User: The target is a DUF4240 domain-containing protein from Amycolatopsis.

Target sequence: MGERFLWRLIATAREQSGPDTLAGVRRLLEEEAAPEVIRFHRELVGVHRRARGWDLLAAFGTLPGAGGIAGFADAISWLVLRGRRDFRRVLADPDELASWAVEPGEIAAAAGLLRAAPERLLPPHDPEEDRRVFEEAIRQALGVAEPAGPPPGEPLQTDRESLRRRYPRLVARYGLAAPDLMPGQR

Starting nanobody, numbered sequentially along the chain: QVQLVESGGGSVQAGGSLRLSCAASGNIRNIVLMGWFRQGPGKEREGVASINVKDGSTYYTDSVKGRFTISQDNAKNTIYLQMNSLKPEDTAMYFCAGSFMPIKNVFRAKDYFYWGRGTQVTVSS

This is the structural model for those sequences.
Amino acid sequence: MGERFLWRLIATAREQSGPDTLAGVRRLLEEEAAPEVIRFHRELVGVHRRARGWDLLAAFGTLPGAGGIAGFADAISWLVLRGRRDFRRVLADPDELASWAVEPGEIAAAAGLLRAAPERLLPPHDPEEDRRVFEEAIRQALGVAEPAGPPPGEPLQTDRESLRRRYPRLVARYGLAAPDLMPGQR
Amino acid sequence: QVQLVESGGGSVQAGGSLRLSCAASGNIRNIVLMGWFRQGPGKEREGVASINVKDGSTYYTDSVKGRFTISQDNAKNTIYLQMNSLKPEDTAMYFCAGSFMPIKNVFRAKDYFYWGRGTQVTVSS
Repeated sequence: MGERFLWRLIATAREQSGPDTLAGVRRLLEEEAAPEVIRFHRELVGVHRRARGWDLLAAFGTLPGAGGIAGFADAISWLVLRGRRDFRRVLADPDELASWAVEPGEIAAAAGLLRAAPERLLPPHDPEEDRRVFEEAIRQALGVAEPAGPPPGEPLQTDRESLRRRYPRLVARYGLAAPDLMPGQR
Repeated sequence: QVQLVESGGGSVQAGGSLRLSCAASGNIRNIVLMGWFRQGPGKEREGVASINVKDGSTYYTDSVKGRFTISQDNAKNTIYLQMNSLKPEDTAMYFCAGSFMPIKNVFRAKDYFYWGRGTQVTVSS
């Protein structure tokens, strides 16, 4: 599955818009033809599918305010907005998330990334309804389904000792005292 | 694969009428919106009229409102553009366009996914 258009557009947005990369993405999509806007979205969904794993989810769970399973899509979108290099680095070793401070609300603000293509193309409406309409239309026309449900495979152990062993840098930076940071069970 | 084929273009005197047709074929069940665009010499392609083929809603640019009528025949998978009271400024290549989803701005050409090759309309003074 190709991702080159996604990463080129993200790189351009980061270069042109600096600290507000999501605003840069929205601006760039406004100039793209509808087929390319859909290609951006399909590649973004593919990146999300590839990133959905229990290892990354557990690592995000060590960050304050990450939101567990409910926030996982936002966390992945936040990582995408950091660019291809940081994305690949964290997928290869999620403990690398410790390389940066994450501000409160920063991950939640990334929620707009999955909405950018629907907002560009569809009439104004409820943002979540627009996303569902957009994805259903793509599924019907192109036969592509968005991934749903929990990550594949077995959930990781998320007790304190398991997290300290797996993510020593994250545990050193953020601790494990916040109960809302624990993403999985069993 | 979707194909859109325009027909009905030609030359007429100012004040005359023409009826354009656009036949859709291929994988067309998912088409929601169809429309007409036009491009004059040295100009950018601009919207003319659009129709939501599922609910029948129609849309017109101000320059053609009252003179042009868009309609559909679902049995033939065809849309029409009835052009009355034609003016020399209506001279253009007319293109049929389609989309498998609703569109925020129905007259924004880059938001349509399927295109015909066009049919020429020439209106002489």

Advisor: All structures here are models, so every effect on binding is a prediction rather than a measurement.

User: What does I103S do in the nanobody's CDR3?

Advisor: The predicted effect is strongly negative. I103 only grazes the target's L121 and P123, yet with a small, polar serine there the complex cannot be modelled with confidence. Such light contact does not explain the loss, though isoleucine may help shape the loop. The starting design remains the current lead.

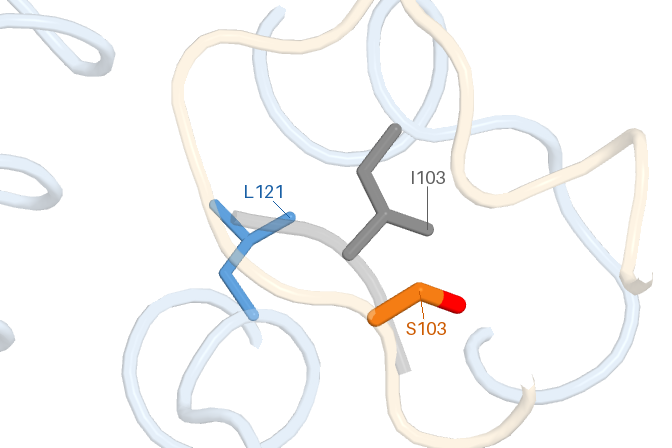
I103S near the target's L121, with the old side chain in gray, the new one in orange and target residues in blue. The close-ups each come from a single predicted structure, whose polar contacts are dashed; the text follows the consensus of the predictions, so the two can differ.

User: How does P102L, one position earlier, fare?

Advisor: It brings a large predicted gain. P102 rests against the target's L122, while leucine lies against P123 in the same target loop. Other binder residues also gain contacts: N30 with the target's A141, F100 with L142 and D111 with L121. Exchanging a rigid proline for a branched hydrophobic residue may let CDR3 settle more fully onto the surface. This candidate becomes the current lead.

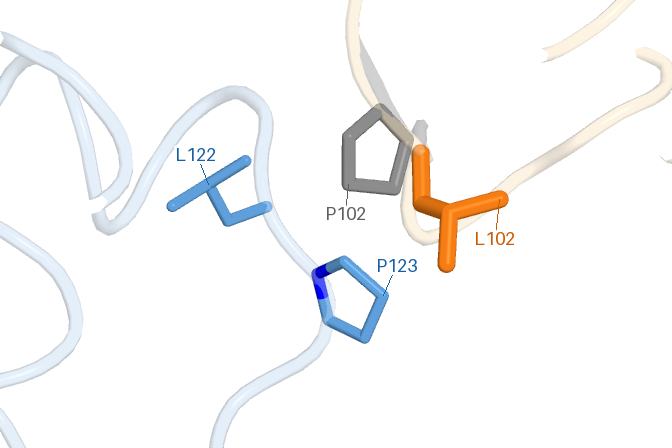
P102L with the target's L122 and P123.

User: What about K110H, further along CDR3?

Advisor: It comes out behind the current lead in the prediction. Histidine keeps the contact with the target's A33 and the backbone-to-backbone hydrogen bond with A34, but loses lysine's hydrogen bond to the E31 backbone. The binder's D111 gains a contact with A34. The lost bond may matter, or the ring may fit less well than a flexible chain. K110 stays.

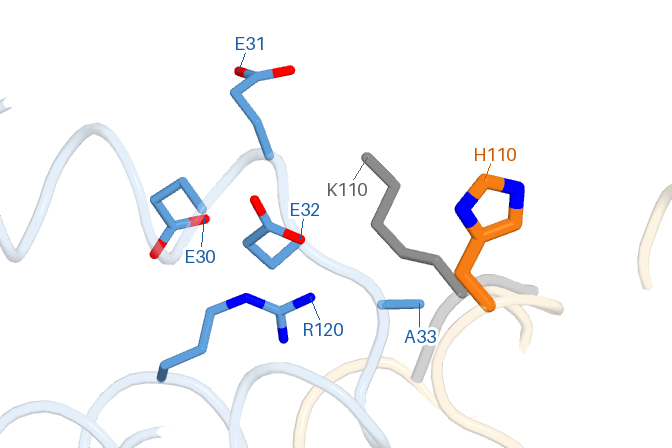
K110H with the target's E30, E31, E32, A33 and R120.

User: What happens with L102R?

Advisor: Predicted affinity is much lower. L102 sits against the target's P123, and the arginine candidate has no reliable binding arrangement. A long, charged side chain is probably a poor partner for that nonpolar ring, so leucine is kept.

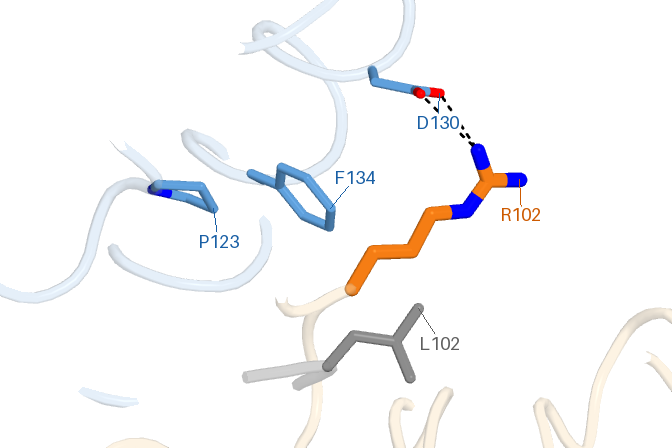
L102R with the target's P123, D130 and F134.

User: And L102V?

Advisor: The prediction is essentially unchanged. Valine touches the target's P123 just as leucine does, suggesting that a somewhat shorter branched hydrocarbon can do the same job. With no clear advantage for valine, the current lead keeps L102.

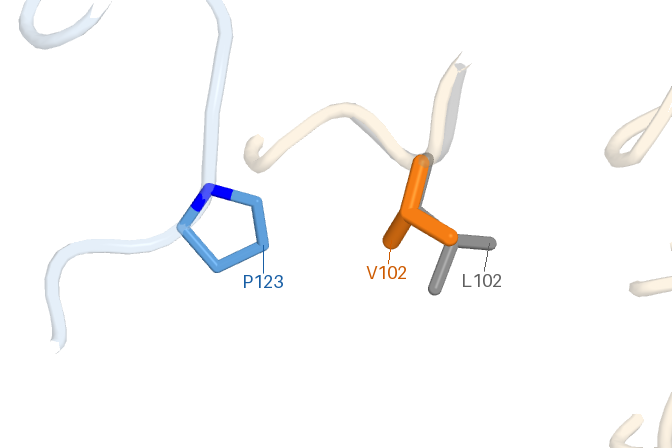
L102V beside the target's P123.

User: What is the effect of D111L in CDR3?

Advisor: There is a large predicted loss. D111 forms a salt bridge with the target's R120 and lies against L121. Leucine is roughly similar in shape but uncharged, and no dependable complex emerges with it. The charge pairing is probably important, and D111 stays.

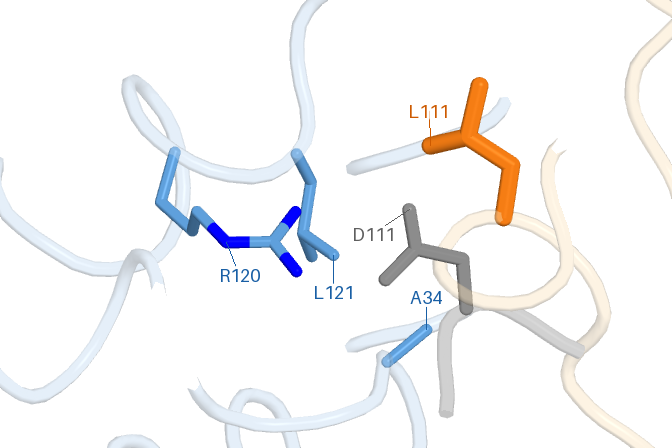
D111L with the target's A34, R120 and L121.

User: How about D111E, which keeps the negative charge?

Advisor: It scores far below the current lead in the prediction. Glutamate could in principle pair with the target's R120, but the model cannot place this candidate with confidence. Charge alone therefore seems insufficient: aspartate's shorter reach may be what allows the salt bridge while fitting beside L121. The mutation is dropped.

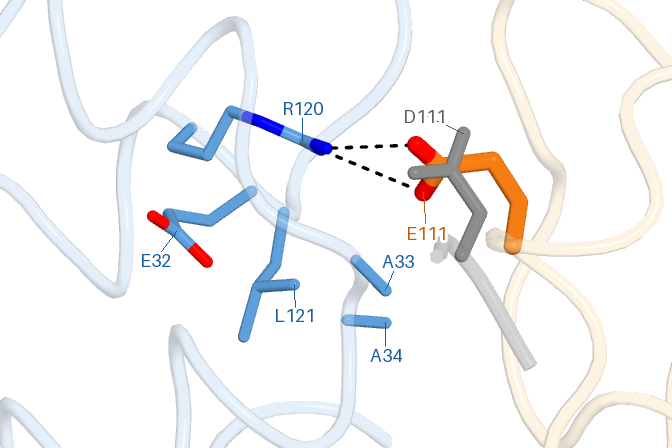
D111E with the target's E32, A33, A34, R120 and L121.

User: What does Y114F do, near the end of CDR3?

Advisor: Its predicted effect is sharply negative. Y114 makes only a glancing contact with the target's A141, yet removing its hydroxyl leaves the binding arrangement uncertain. The contacts do not account for this; the hydroxyl might support the nanobody's own structure. Tyrosine is retained.

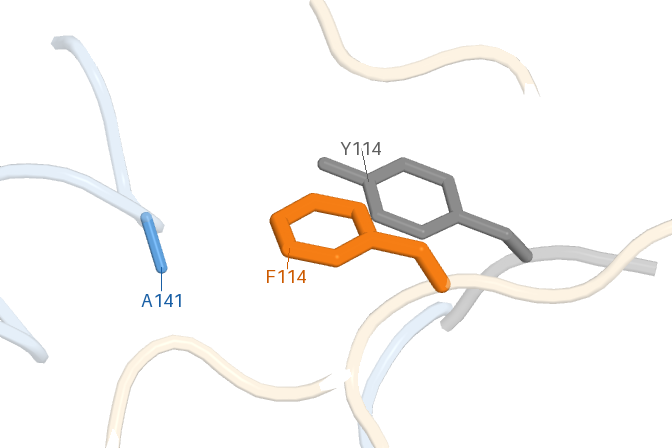
Y114F near the target's A141.

User: Where does L102A land?

Advisor: Far behind in the prediction. Leucine and valine both reach the target's P123, whereas alanine yields no trustworthy complex. Its methyl group probably offers too little nonpolar surface, so the current lead is unchanged.

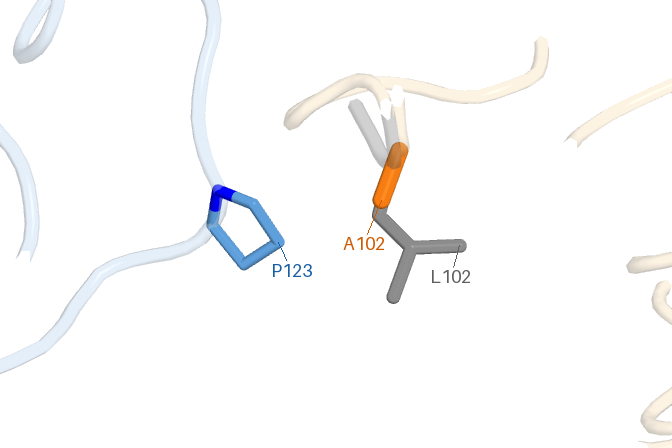
L102A beside the target's P123.

User: What about the neighboring CDR3 mutation M101L?

Advisor: Predicted affinity is higher. M101 contacts the target's L122, F134 and A137, and leucine keeps L122 and F134 while giving up A137. The gain thus comes with no new contact. Leucine's less flexible, branched side chain may fit this hydrophobic patch more snugly. The current lead now carries M101L/P102L.

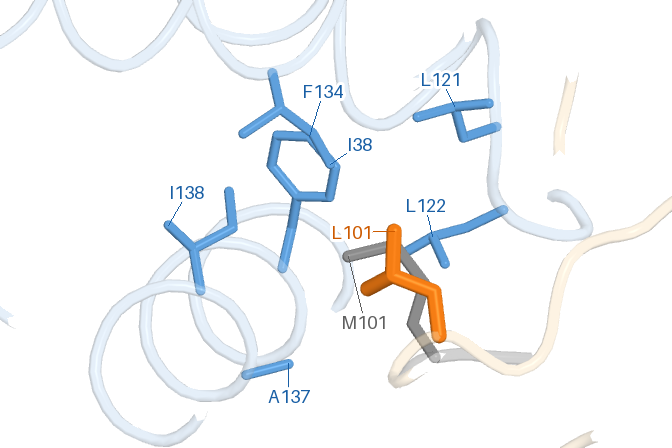
M101L with the target's I38, L121, L122, F134, A137 and I138.

User: How does K110L compare with that design?

Advisor: The two are about level in the prediction. In the current lead, K110 hydrogen-bonds to the backbone of the target's E30 but also sits near the like-charged R120. Leucine removes both interactions while keeping the A33 contact and the backbone bond with A34, and the binder's L101 gains a contact with L121.

These changes may cancel out. Lysine's hydrogen bond appears dispensable here, so its loss alone may not explain the histidine result. K110 is kept.

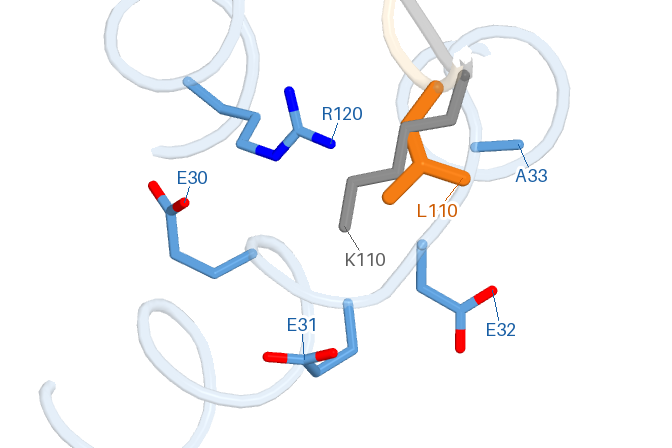
K110L with the target's E30, E31, E32, A33 and R120.

User: What happens with L102W?

Advisor: The predicted loss is large. In the current lead, L102 only brushes the target's L122 and P123, and tryptophan gives no convincing bound model. Its bulky rings may crowd the site or distort CDR3. Taken together, the variants at 102 suggest a preference for a medium-sized, branched hydrocarbon, and leucine stays.

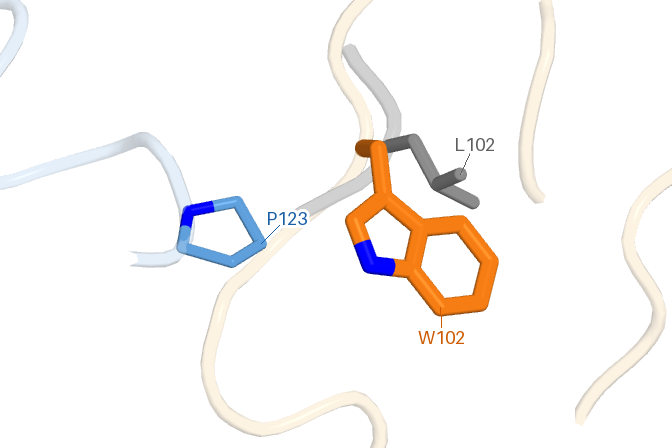
L102W beside the target's P123.

User: And L101G?

Advisor: That candidate comes out far behind in the prediction. Glycine removes the side chain that lies against the target's L122 and F134, and the binder's placement becomes unreliable. It probably leaves the hydrophobic patch uncovered and loosens the loop too. L101 is retained.

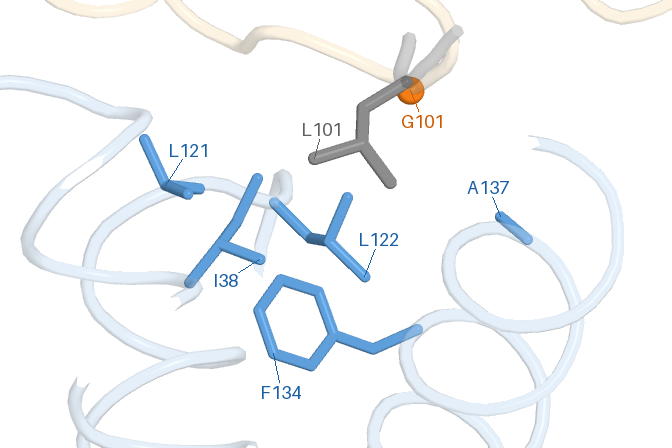
L101G laid onto the earlier design's pose, with the target's I38, L121, L122, F134 and A137.

User: What does F113Y do in CDR3?

Advisor: The predicted effect is positive. Both rings lie against P35, I38 and L142, nonpolar residues in the target's helices. No new hydrogen bond appears, so the contacts do not explain the gain. Tyrosine may preserve the aromatic fit while offering its hydroxyl to water. This candidate, M101L/P102L/F113Y, becomes the current lead.

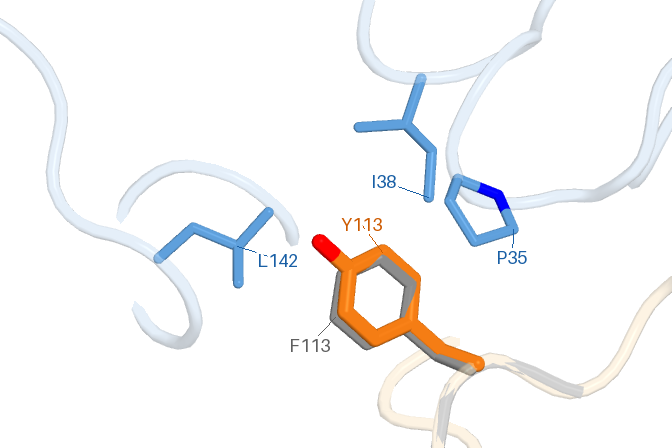
F113Y with the target's P35, I38 and L142.

User: How does R108K, also in CDR3, fare?

Advisor: It leaves predicted affinity about the same. R108 forms a salt bridge with the target's E30 and a hydrogen bond to its backbone. Lysine loses both and remains close to the positively charged R120. The E30 interactions therefore seem to add little overall, perhaps because water competes for them. The current lead keeps R108.

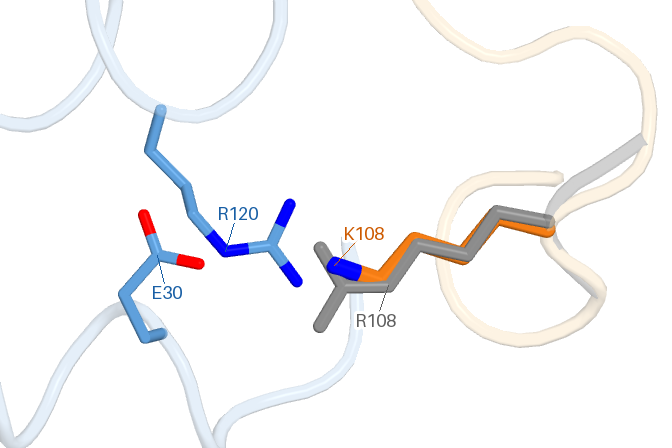
R108K with the target's E30 and R120.

User: What is the result of F100L?

Advisor: It scores well below the current lead in the prediction, by a wide margin. The ring of F100, in CDR3, nestles among the target's I38, A137, I138, A141 and L142. With leucine, the model finds no credible complex. Leucine is hydrophobic too, but probably lacks the size and flat shape to span these helical residues. F100 stays.

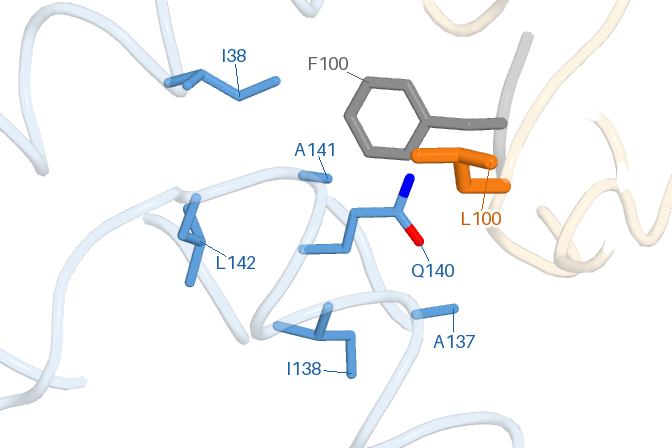
F100L with the target's I38, A137, I138, Q140, A141 and L142.

User: What about K104L in the same loop?

Advisor: Predicted affinity is far lower. K104 hydrogen-bonds to the backbone of the target's E119, pairs backbone to backbone with L121, and runs along L122 and P123. The leucine candidate cannot be positioned reliably. It could in principle keep the backbone pairing, so the likely shortfall is lysine's long reach and hydrogen-bonding tip. Lysine is kept.

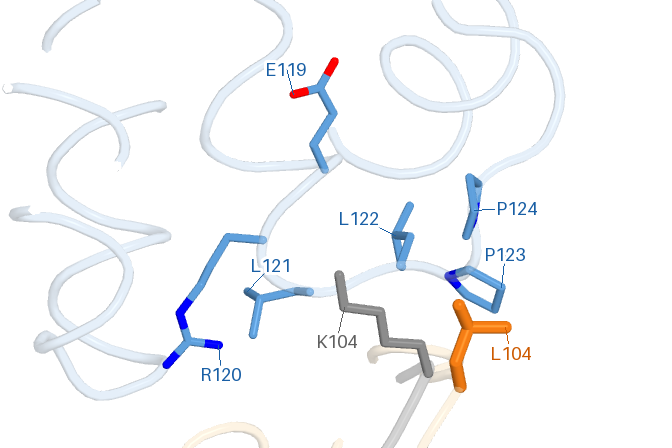
K104L laid onto the earlier design's pose, with the target's E119, R120, L121, L122, P123 and P124.

User: And D111Y?

Advisor: The predicted effect is strongly negative. The salt bridge to the target's R120 and the contact with L121 disappear, and the nanobody shifts. Y111 instead touches the target's P123 and E129 and hydrogen-bonds to D126. The binder's L101 now meets P123, while Y113 meets A34 and hydrogen-bonds to the L121 backbone.

However, the binder's N30 loses its contact with Q140, and F100 loses I38 and L142. The new contacts apparently cannot make up for the disrupted ones. As with leucine and glutamate, the result suggests that this site needs a short, acidic residue, so D111 stays.

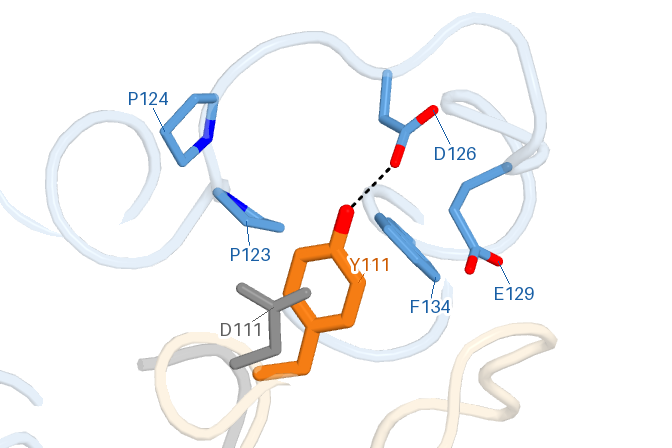
D111Y with the old binder laid onto the new pose, showing the target's P123, P124, D126, E129 and F134.

User: Which design is best overall?

Advisor: The M101L/P102L/F113Y design, which has a confidently modelled interface and much higher predicted affinity than the start. P102L gives the largest predicted step.

Final sequence: QVQLVESGGGSVQAGGSLRLSCAASGNIRNIVLMGWFRQGPGKEREGVASINVKDGSTYYTDSVKGRFTISQDNAKNTIYLQMNSLKPEDTAMYFCAGSFLLIKNVFRAKDYYYWGRGTQVTVSS

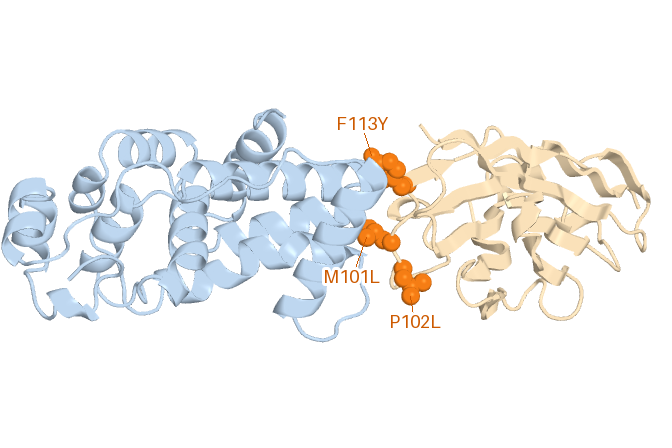
The whole final complex, with the target in pale blue, the binder in pale orange and the side chains that differ from the start as orange spheres.

User: What does this target want from a binder?

Advisor: The predictions favor a hydrophobic CDR3 surface supported by well-placed polar groups. On the binder, that means phenylalanine at 100 against the target's I38, A137, I138, A141 and L142, leucine at 101 against L122 and F134, and tyrosine at 113 against P35, I38 and L142. Position 102, near the target's P123, does best with leucine or valine.

Among polar residues, they favor aspartate at 111, paired with the target's R120, and lysine at 104, bonded to the E119 backbone. In CDR1, N27 and N30 hydrogen-bond to the backbones of the target's A141 and Q140 respectively, though no mutation tests them. There is more freedom at binder position 108, which accepts arginine or lysine, and at 110, which accepts lysine or leucine but does worse with histidine.

The predictions argue against shrinking the side chains at 100 or 101, placing a tiny, bulky or charged residue at 102, or making 104 hydrophobic. They also disfavor replacing D111, even with glutamate, and support keeping I103 and Y114 despite how lightly those residues touch the target.